Student: The target is a putative nickel-responsive regulator from bacteria.

Target sequence: MMSKVSRISISIEETLLEKFEKFLEDNNFPSRSEGIKYLIRSLLVEQEWAAGTNIAASLSIVYDHHKSGLMEKLVSIQHDFEQLVVCSQHVHLDHLNCMEVLVLKGDAAEVKELHTRLMSVKGLKHCSLMKGTTGENVG

Starting minibinder sequence: NESDDDSGNSPMARQRRRVAAREEAAKILLASLNDVLDALKSGMDDDSEEFQKKANRLLELAIDYHPILNQ

A model of the two together, with the target as the first chain:
């Protein structure tokens, strides 16, 4: 639990300060404090994923469901990682294309492996992993 | 004739390169974070030139890499 505020002083080189001010402007942060908090939380998410247990994520794929053998390959890969899958949603986008979204929870290395395996499947039109957090380690 | 998606310019080949670049950025950023954390654990004064250099490096990397790490 962090219930108190700590103060640290950092002297910032002028060129870095210009980069930081542009980052605040480009992302519409209302204050320097909010920009710094955003960057710290981003670091904590990466640290959580590097340390590696009990993370959350989502993964979406788009594919032509008529392509021979593709569905069977996708099912086989997902079965190999079934312990990660909290739920999935399958959507017929049109007569040709399906989207499937997997909600995942578990070990970060296994989620990255699942993502890598799916990216190797010929015939996918889209395969994207969104890293999340359970919230436990990012304050 | 459809070729393999490792041809260099397919959508999935571009996706794989983007993922690899993202992973490399994460490694570099986390190494810099660990330098700062190790300095704090060792009791390094936050006023020291060495600590300030590490802190400035981490901030610069966080700013530069946030787009690739967060989309």
């Amino acid at each position: 639990m962090m219930s108190k505020v700590s103060r640290i002083s950092i002297s910032i080189e002028e060129t870095l300060l210009e980069k930081f001010e542009k980052f605040l402007e480009d992302n519409n942060f209302p204050s320097r404090s909010e920009g710094i908090k955003y960057l710290i939380r981003s670091l904590l998410v990466e640290q959580e994923w590097a340390a590696g247990t009990n993370i959350a994520a989502s993964l979406s794929i788009v594919y032509d469901h008529h392509k021979s053998g593709l569905m069977e390959k996708l099912v086989s890969i997902q079965h190999d990682f079934e312990q990660l899958v909290v739920c999935s949603q399958h959507v017929h986008l049109d007569h040709l294309n399906c989207m499937e979204v997997l909600v995942l929870k578990g070990d970060a290395a296994e989620v990255k492996e699942l993502h890598t395996r799916l990216m190797s499947v010929k015939g996918l039109k889209h395969c994207s992993l969104m890293k999340g957090t359970t919230g436990e380690n990012v304050g | 004739n459809e070729s393999d998606d490792d041809s260099g310019n397919s959508p999935m080949a571009r996706q794989r390169r983007r993922v690899a670049a993202r992973e490399e950025a994460a490694k570099i950023l986390l190494a810099s974070l660990n330098d700062v954390l190790d300095a704090l654990k060792s009791g390094m004064d936050d006023d020291s030139e060495e600590f300030q250099k590490k802190a400035n490096r981490l901030l610069e990397l966080a700013i530069d890499y946030h787009p690739i790490l967060n989309q």

Tutor: The structures and binding effects here are a model's predictions, presumably reasonable, but none is measured.

Student: How does changing the binder's aspartate 5 to asparagine and isoleucine 63 to leucine affect affinity?

Tutor: It is predicted to stay about the same. Loop residue 5 loses only a faint touch on target Lys122. In helix 2, Leu63 keeps isoleucine's packing against target Phe20 and Phe23 and adds Lys19 and Leu39. This greasy patch seems to accept either shape, and the starting design remains the running best.

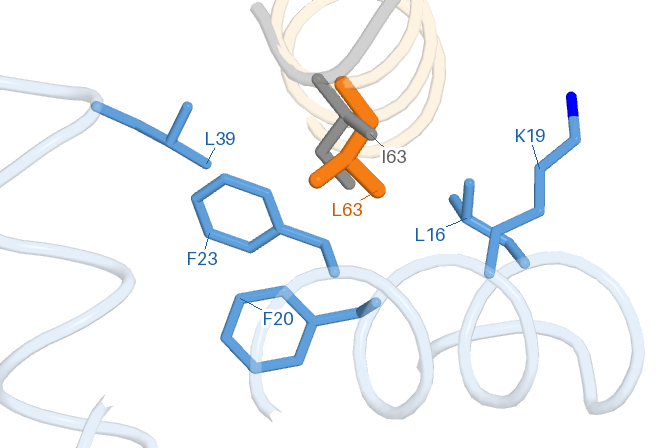
Isoleucine 63 to leucine, with the old side chain gray, the new one orange, and target residues including Phe20, Phe23 and Leu39 blue. In every panel, a dashed line is a polar contact in that particular model; a bond that most other predictions lack is treated as absent in the text.

Student: Is the variant with leucine 29 to arginine and leucine 33 to aspartate a better binder than the running best?

Tutor: No, it is predicted to be far poorer, with no reliable placement on the target. In helix 1, Leu29 lies against target Leu43 and Leu33 grazes target Gln47. Charges are probably costly beside that hydrophobic leucine, though either substitution could be responsible.

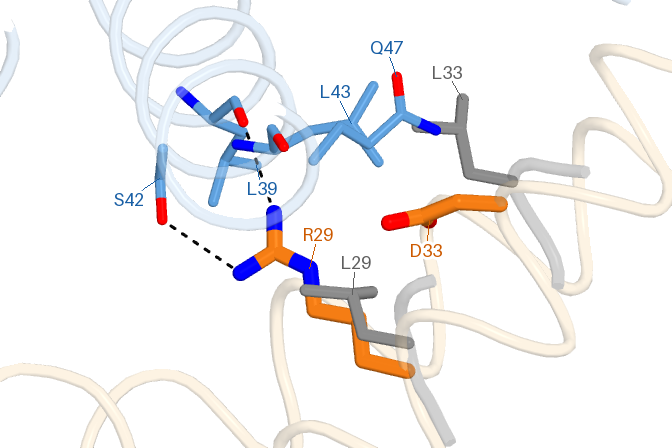
Leucine 29 to arginine and leucine 33 to aspartate, near target Leu43 and Gln47.

Student: Do aspartate 5 to glutamate and leucine 58 to glutamate make the association less stable?

Tutor: No, modelled stability is about the same. Residue 5 still just brushes target Lys122, and Glu58 in helix 2 rests on target Leu43 as leucine does. Perhaps its carbon stem supplies the contact while its charge stays in water.

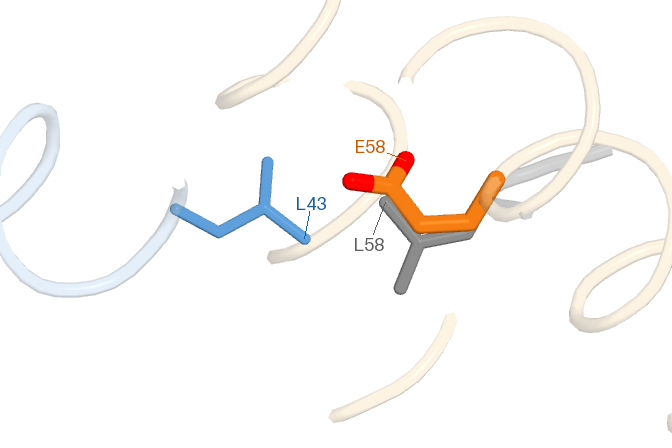
Leucine 58 to glutamate, beside target Leu43.

Student: Does the variant with alanine 26 to tyrosine and alanine 55 to aspartate outperform the running best?

Tutor: No, it is expected to underperform badly, and no convincing complex emerges. Ala26 in helix 1 skims target Glu46, while Ala55 in helix 2 sits on target Ile10. The ring may crowd the first site, or the charge may suit the second poorly.

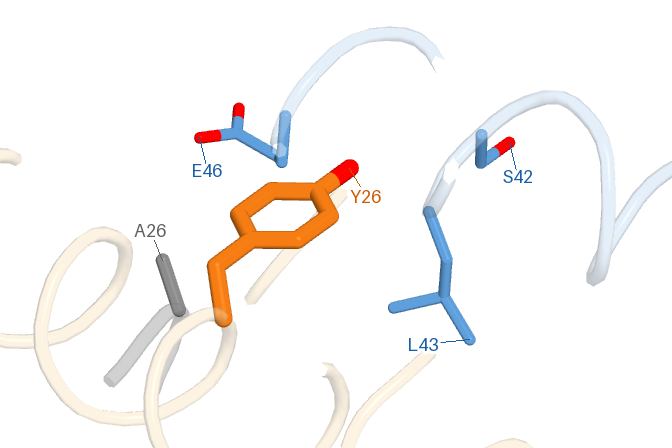
Alanine 26 to tyrosine, near target Ser42, Leu43 and Glu46.

Student: True or false: with leucine 59 to tryptophan and alanine 62 to arginine, binding about equals the running best's.

Tutor: False; predicted binding is much worse, and the binder's position becomes uncertain. The original helix 2 residues meet target leucines, Leu59 on Leu16 and Ala62 on Leu39. Both replacements are larger and one is charged, so they plausibly overfill a snug hydrophobic contact.

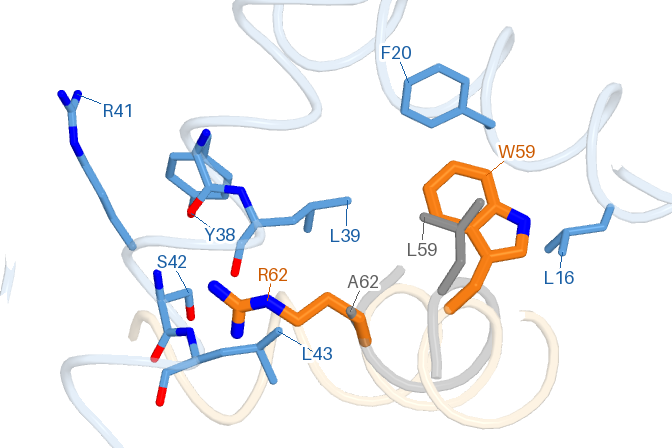
Leucine 59 to tryptophan and alanine 62 to arginine, laid onto the earlier design's pose near target Leu16 and Leu39.

Student: Would methionine 12 to arginine with isoleucine 63 to methionine make binding worse or better?

Tutor: Worse, by prediction. Met12 in helix 1 nestles against target Met119, His126 and Cys127, whereas arginine leaves them to hydrogen-bond with the backbone of target Ser120. Met63 still covers both target phenylalanines, so I suspect position 12, without being able to separate the two.

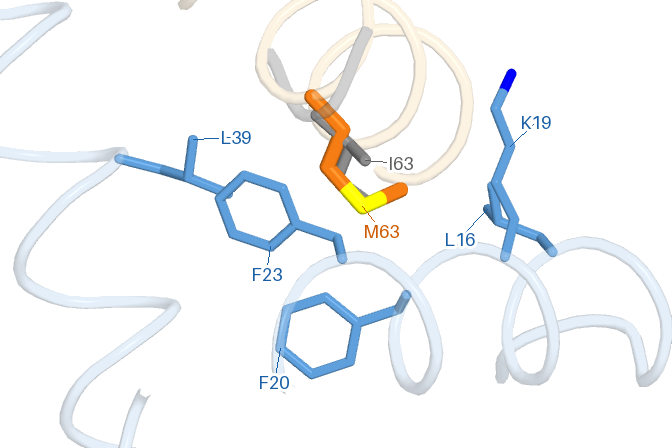
Isoleucine 63 to methionine, facing target Lys19, Phe20 and Phe23.

Student: What do valine 19 to tyrosine and arginine 22 to isoleucine do to affinity?

Tutor: They probably leave it unchanged. In helix 1, Tyr19 trades valine's contact with target Met119 for Lys112 and His115, hydrogen-bonding to the histidine. Ile22 loses arginine's light touch on target Leu129 and Lys131. Binder Gln15 and Arg16 also lose hydrogen bonds, so gains and losses may cancel.

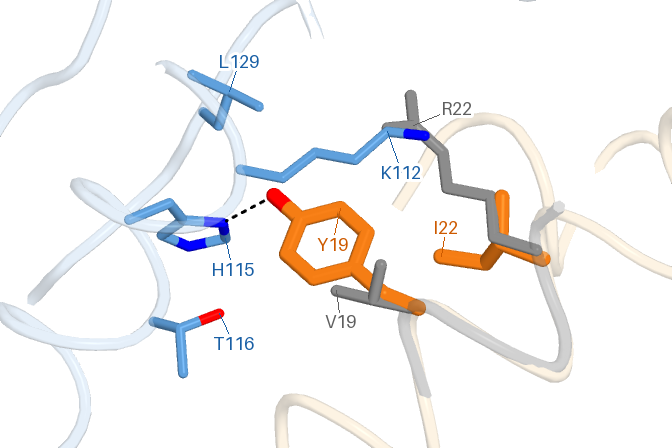
Valine 19 to tyrosine and arginine 22 to isoleucine near target Lys112, His115 and Leu129, with the old binder laid onto the new pose.

Student: Do leucine 59 to methionine and isoleucine 63 to valine give a better binder?

Tutor: No, a poorer one in the model. Met59 keeps target Leu16 and adds Phe20, but the shorter Val63 touches target Lys19 and Phe20 without reaching Phe23. Both remain hydrophobic, which suggests that reach and shape matter here too.

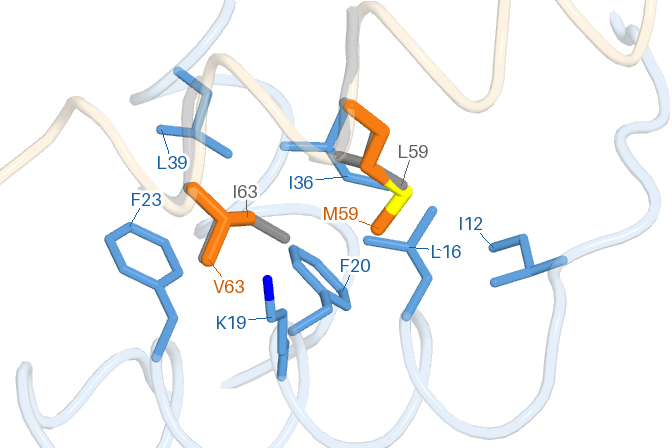
Isoleucine 63 to valine and leucine 59 to methionine, near target Leu16, Phe20 and Phe23.

Student: Is the association destabilized by aspartate 4 to glutamate and alanine 26 to glycine?

Tutor: No, its predicted stability is similar. Loop residue 4 has no lasting target contact either way, and Gly26 skims target Glu46 as alanine does. The alanine's methyl group apparently adds little.

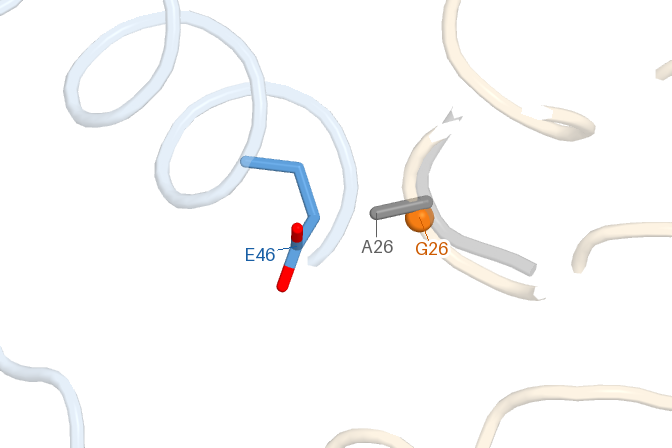
Alanine 26 to glycine, beside target Glu46.

Student: With glutamine 15 to glutamate and asparagine 56 to arginine, does the variant outperform the running best?

Tutor: Yes, it is predicted to, and it becomes the running best. Gln15 in helix 1 touches target Met119 and hydrogen-bonds to the Cys127 backbone. Glu15 instead bonds to target His115 and the Leu129 backbone, a good use of a carboxylate's two acceptor oxygens. In helix 2, Arg56 swaps asparagine's backbone hydrogen bond to target Glu13 for a salt bridge with it. Either substitution could supply the gain.

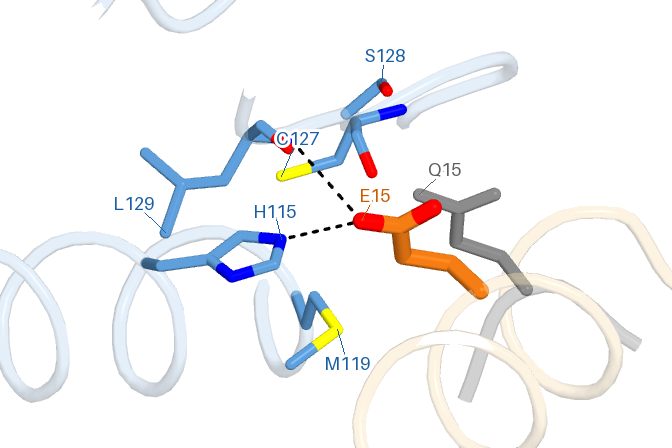
Glutamine 15 to glutamate, among target His115, Met119, Cys127 and Leu129.

Student: I claim that aspartate 46 to lysine with alanine 55 to serine leaves binding about equal. True or false?

Tutor: True, as modelled. Lys46, in the loop between the helices, gives up aspartate's contact with target Ile8 at no evident cost. Ser55 stays on target Ile10, presumably because it is nearly alanine's size and uncharged.

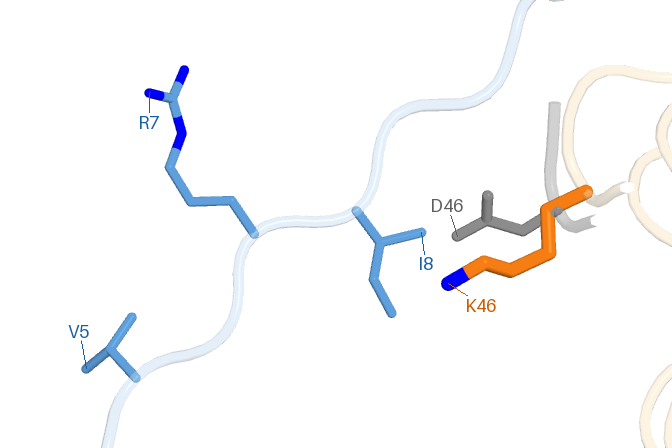
Aspartate 46 to lysine, near target Val5, Arg7 and Ile8.

Student: Suppose we change glutamate 15 to glutamine and leucine 30 to methionine. Worse or better?

Tutor: The prediction is worse. Gln15 falls back to the target's Cys127 backbone, losing the bonds to His115 and Leu129, and binder Arg18 loses its bond to that leucine too. Met30 in helix 1 keeps leucine's contacts with target Glu46 and Gln47. That points toward the glutamate mattering, though methionine may share the blame.

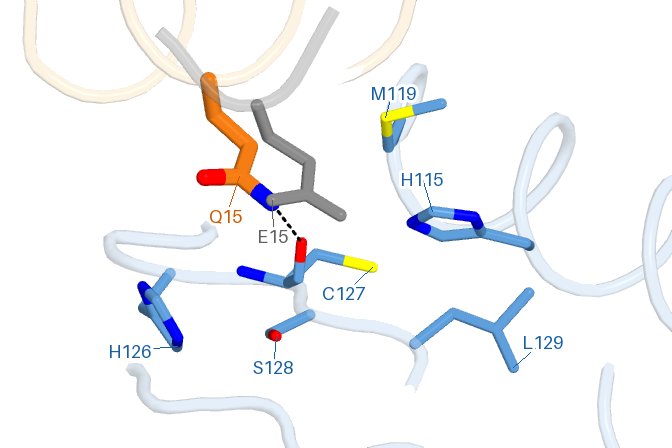
Glutamate 15 to glutamine, near target His115, Cys127 and Leu129.

Student: How does affinity respond to leucine 33 to tryptophan and arginine 56 to asparagine?

Tutor: It probably rises, making this variant the running best. Where leucine only grazes target Gln47, Trp33 hydrogen-bonds to it and packs against target Leu43; an indole offers both a donor and a broad greasy face. Asn56 keeps the target's Ser11 backbone and Leu16 but forfeits the salt bridge, which thus looks dispensable. The tryptophan's own share is not isolated.

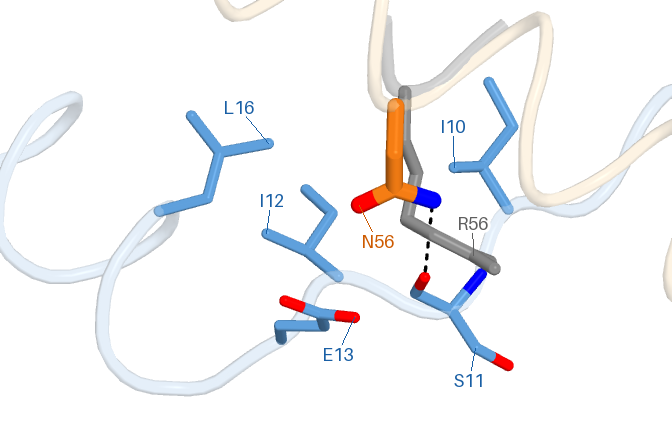
Arginine 56 to asparagine, near target Ser11, Glu13 and Leu16.

Student: Is the version with alanine 55 to valine and glutamate 60 to methionine the better binder?

Tutor: No, they are predicted to be on par. Val55 still fits against target Ile10. Met60 in helix 2 retains target Leu16 but loses glutamate's salt bridge with target Lys19, perhaps worth little because water competes for such charges.

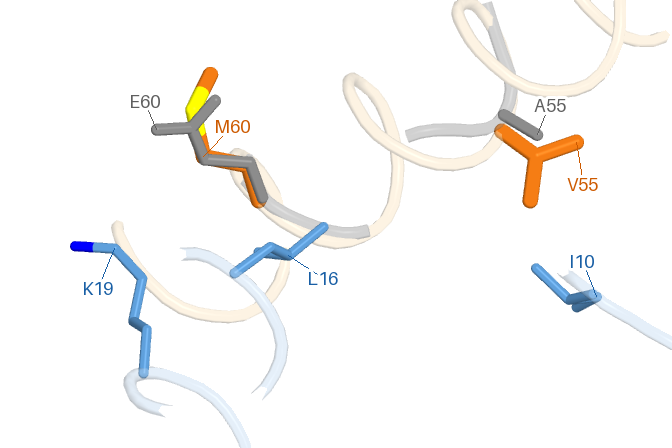
Glutamate 60 to methionine and alanine 55 to valine, near target Ile10, Leu16 and Lys19.

Student: Do glutamate 2 to glutamine and leucine 59 to valine weaken the association?

Tutor: Yes, it is computed to be less stable. Leu59 now spans target Ile12 and Leu16, but valine reaches only Leu16, and binder Ala62 slips off target Leu39. Underfilling is a likely cause, although loop residue 2 also loosens its contact with target Lys122.

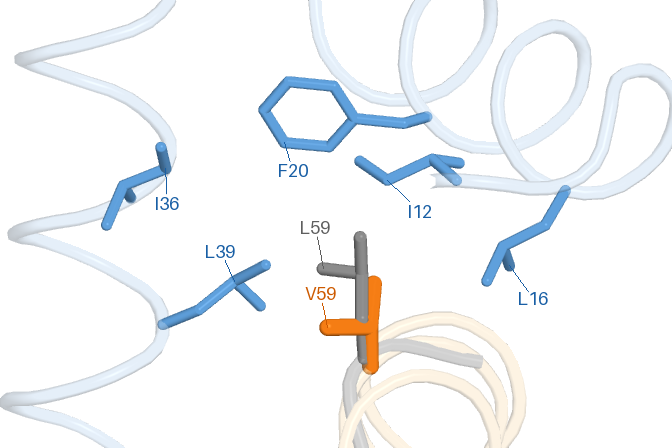
Leucine 59 to valine, near target Ile12, Leu16 and Leu39.

Student: Does the variant with alanine 26 to leucine and leucine 30 to tyrosine beat the running best?

Tutor: No, it is expected to underperform. Leu26 stays on target Glu46, while Tyr30 adds target Leu43 and backbone hydrogen bonds to Glu46 and Gln47. Yet binder Arg18 and Arg22 lose bonds to target Ser128 and Leu129, respectively. The extra bulk may nudge helix 1 away from that strand.

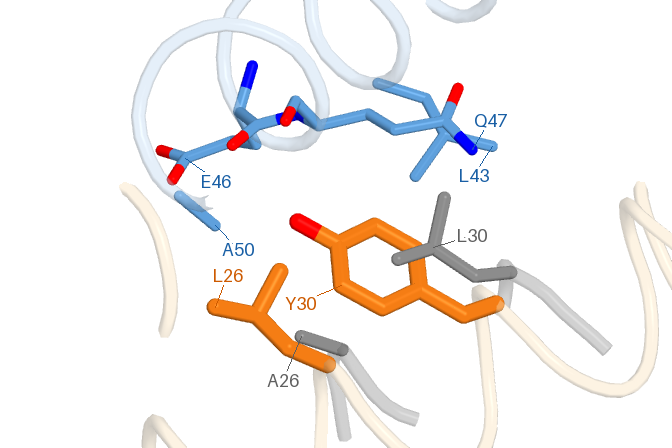
Leucine 30 to tyrosine and alanine 26 to leucine, near target Leu43, Glu46 and Gln47.

Student: True or false: asparagine 1 to serine with arginine 22 to glutamine binds about as well as the running best.

Tutor: False; it is predicted to bind better and becomes the running best. Residue 1, at the loop's tip, has no stable target contact either way. Arg22 bonds to the target's Leu129 backbone but puts positive charge beside target Lys131; neutral Gln22 only brushes that lysine. Relieved repulsion may explain the gain, though the earlier Ile22 variant, in a different background, shows none.

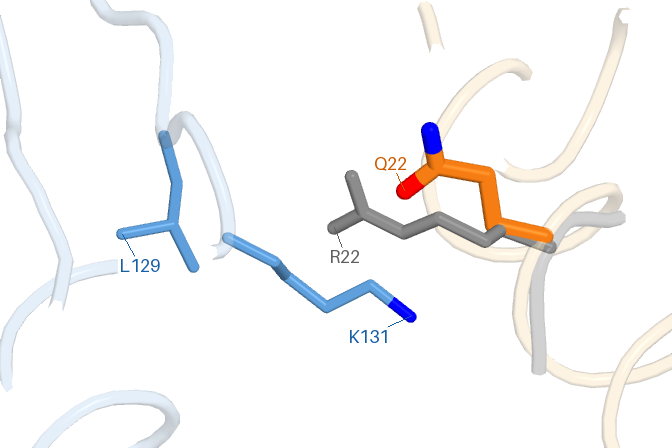
Arginine 22 to glutamine, near target Leu129 and Lys131.

Student: Would serine 1 to threonine and arginine 18 to histidine worsen or improve binding?

Tutor: Neither, according to the model. Residue 1 stays clear of the target. In helix 1, the shorter His18 loses arginine's hydrogen bonds to target Ser128 and Leu129, while binder Glu23 regains a salt bridge with target Lys112. The contacts don't settle why the loss is tolerated.

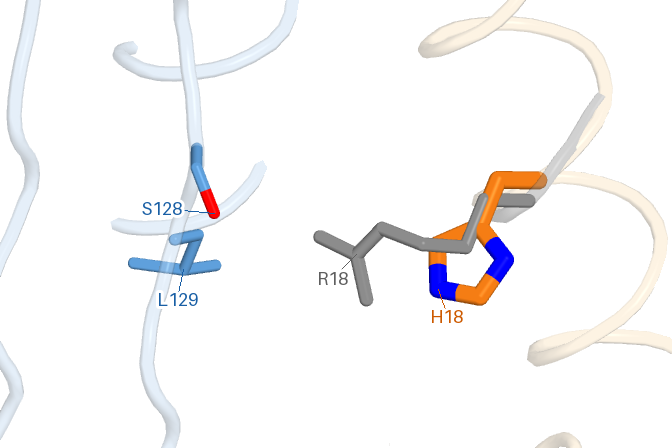
Arginine 18 to histidine, near target Ser128 and Leu129.

Student: Which design is best overall?

Tutor: The one carrying Ser1, Glu15, Gln22 and Trp33, with Asn56 restored. It is predicted to bind far better than the start, with a confidently modelled interface.

Final sequence: SESDDDSGNSPMARERRRVAAQEEAAKILLASWNDVLDALKSGMDDDSEEFQKKANRLLELAIDYHPILNQ

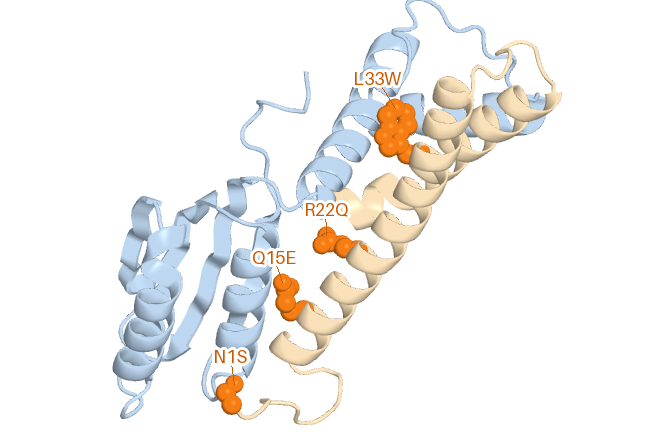
The whole final complex, with the target pale blue, the binder pale orange, and side chains differing from the start as orange spheres.

Student: What does this target want from a binder?

Tutor: The predictions favor well-fitted hydrophobic side chains on both helices, though paired substitutions leave individual credit uncertain. On helix 2, that means leucine at 59 against target Ile12 and Leu16, isoleucine or leucine at 63 against target Phe20 and Phe23, alanine at 62 against target Leu39, and a small uncharged residue at 55 against target Ile10. Binder Gln52 and Asn56 hydrogen-bond to the target backbone nearby.

On helix 1, they favor Met12 against target Met119, Glu15 bonding to target His115 and Leu129, and Leu29, Leu30 and Trp33 over target Leu43 to Gln47. Position 26 seems best kept small, and position 22 neutral beside target Lys131.

They disfavor variants with charges at binder positions 12, 29, 33, 55 or 62, added bulk at 26, 30 or 59, or valine at 59 or 63. Extra contacts alone do not assure better predicted binding.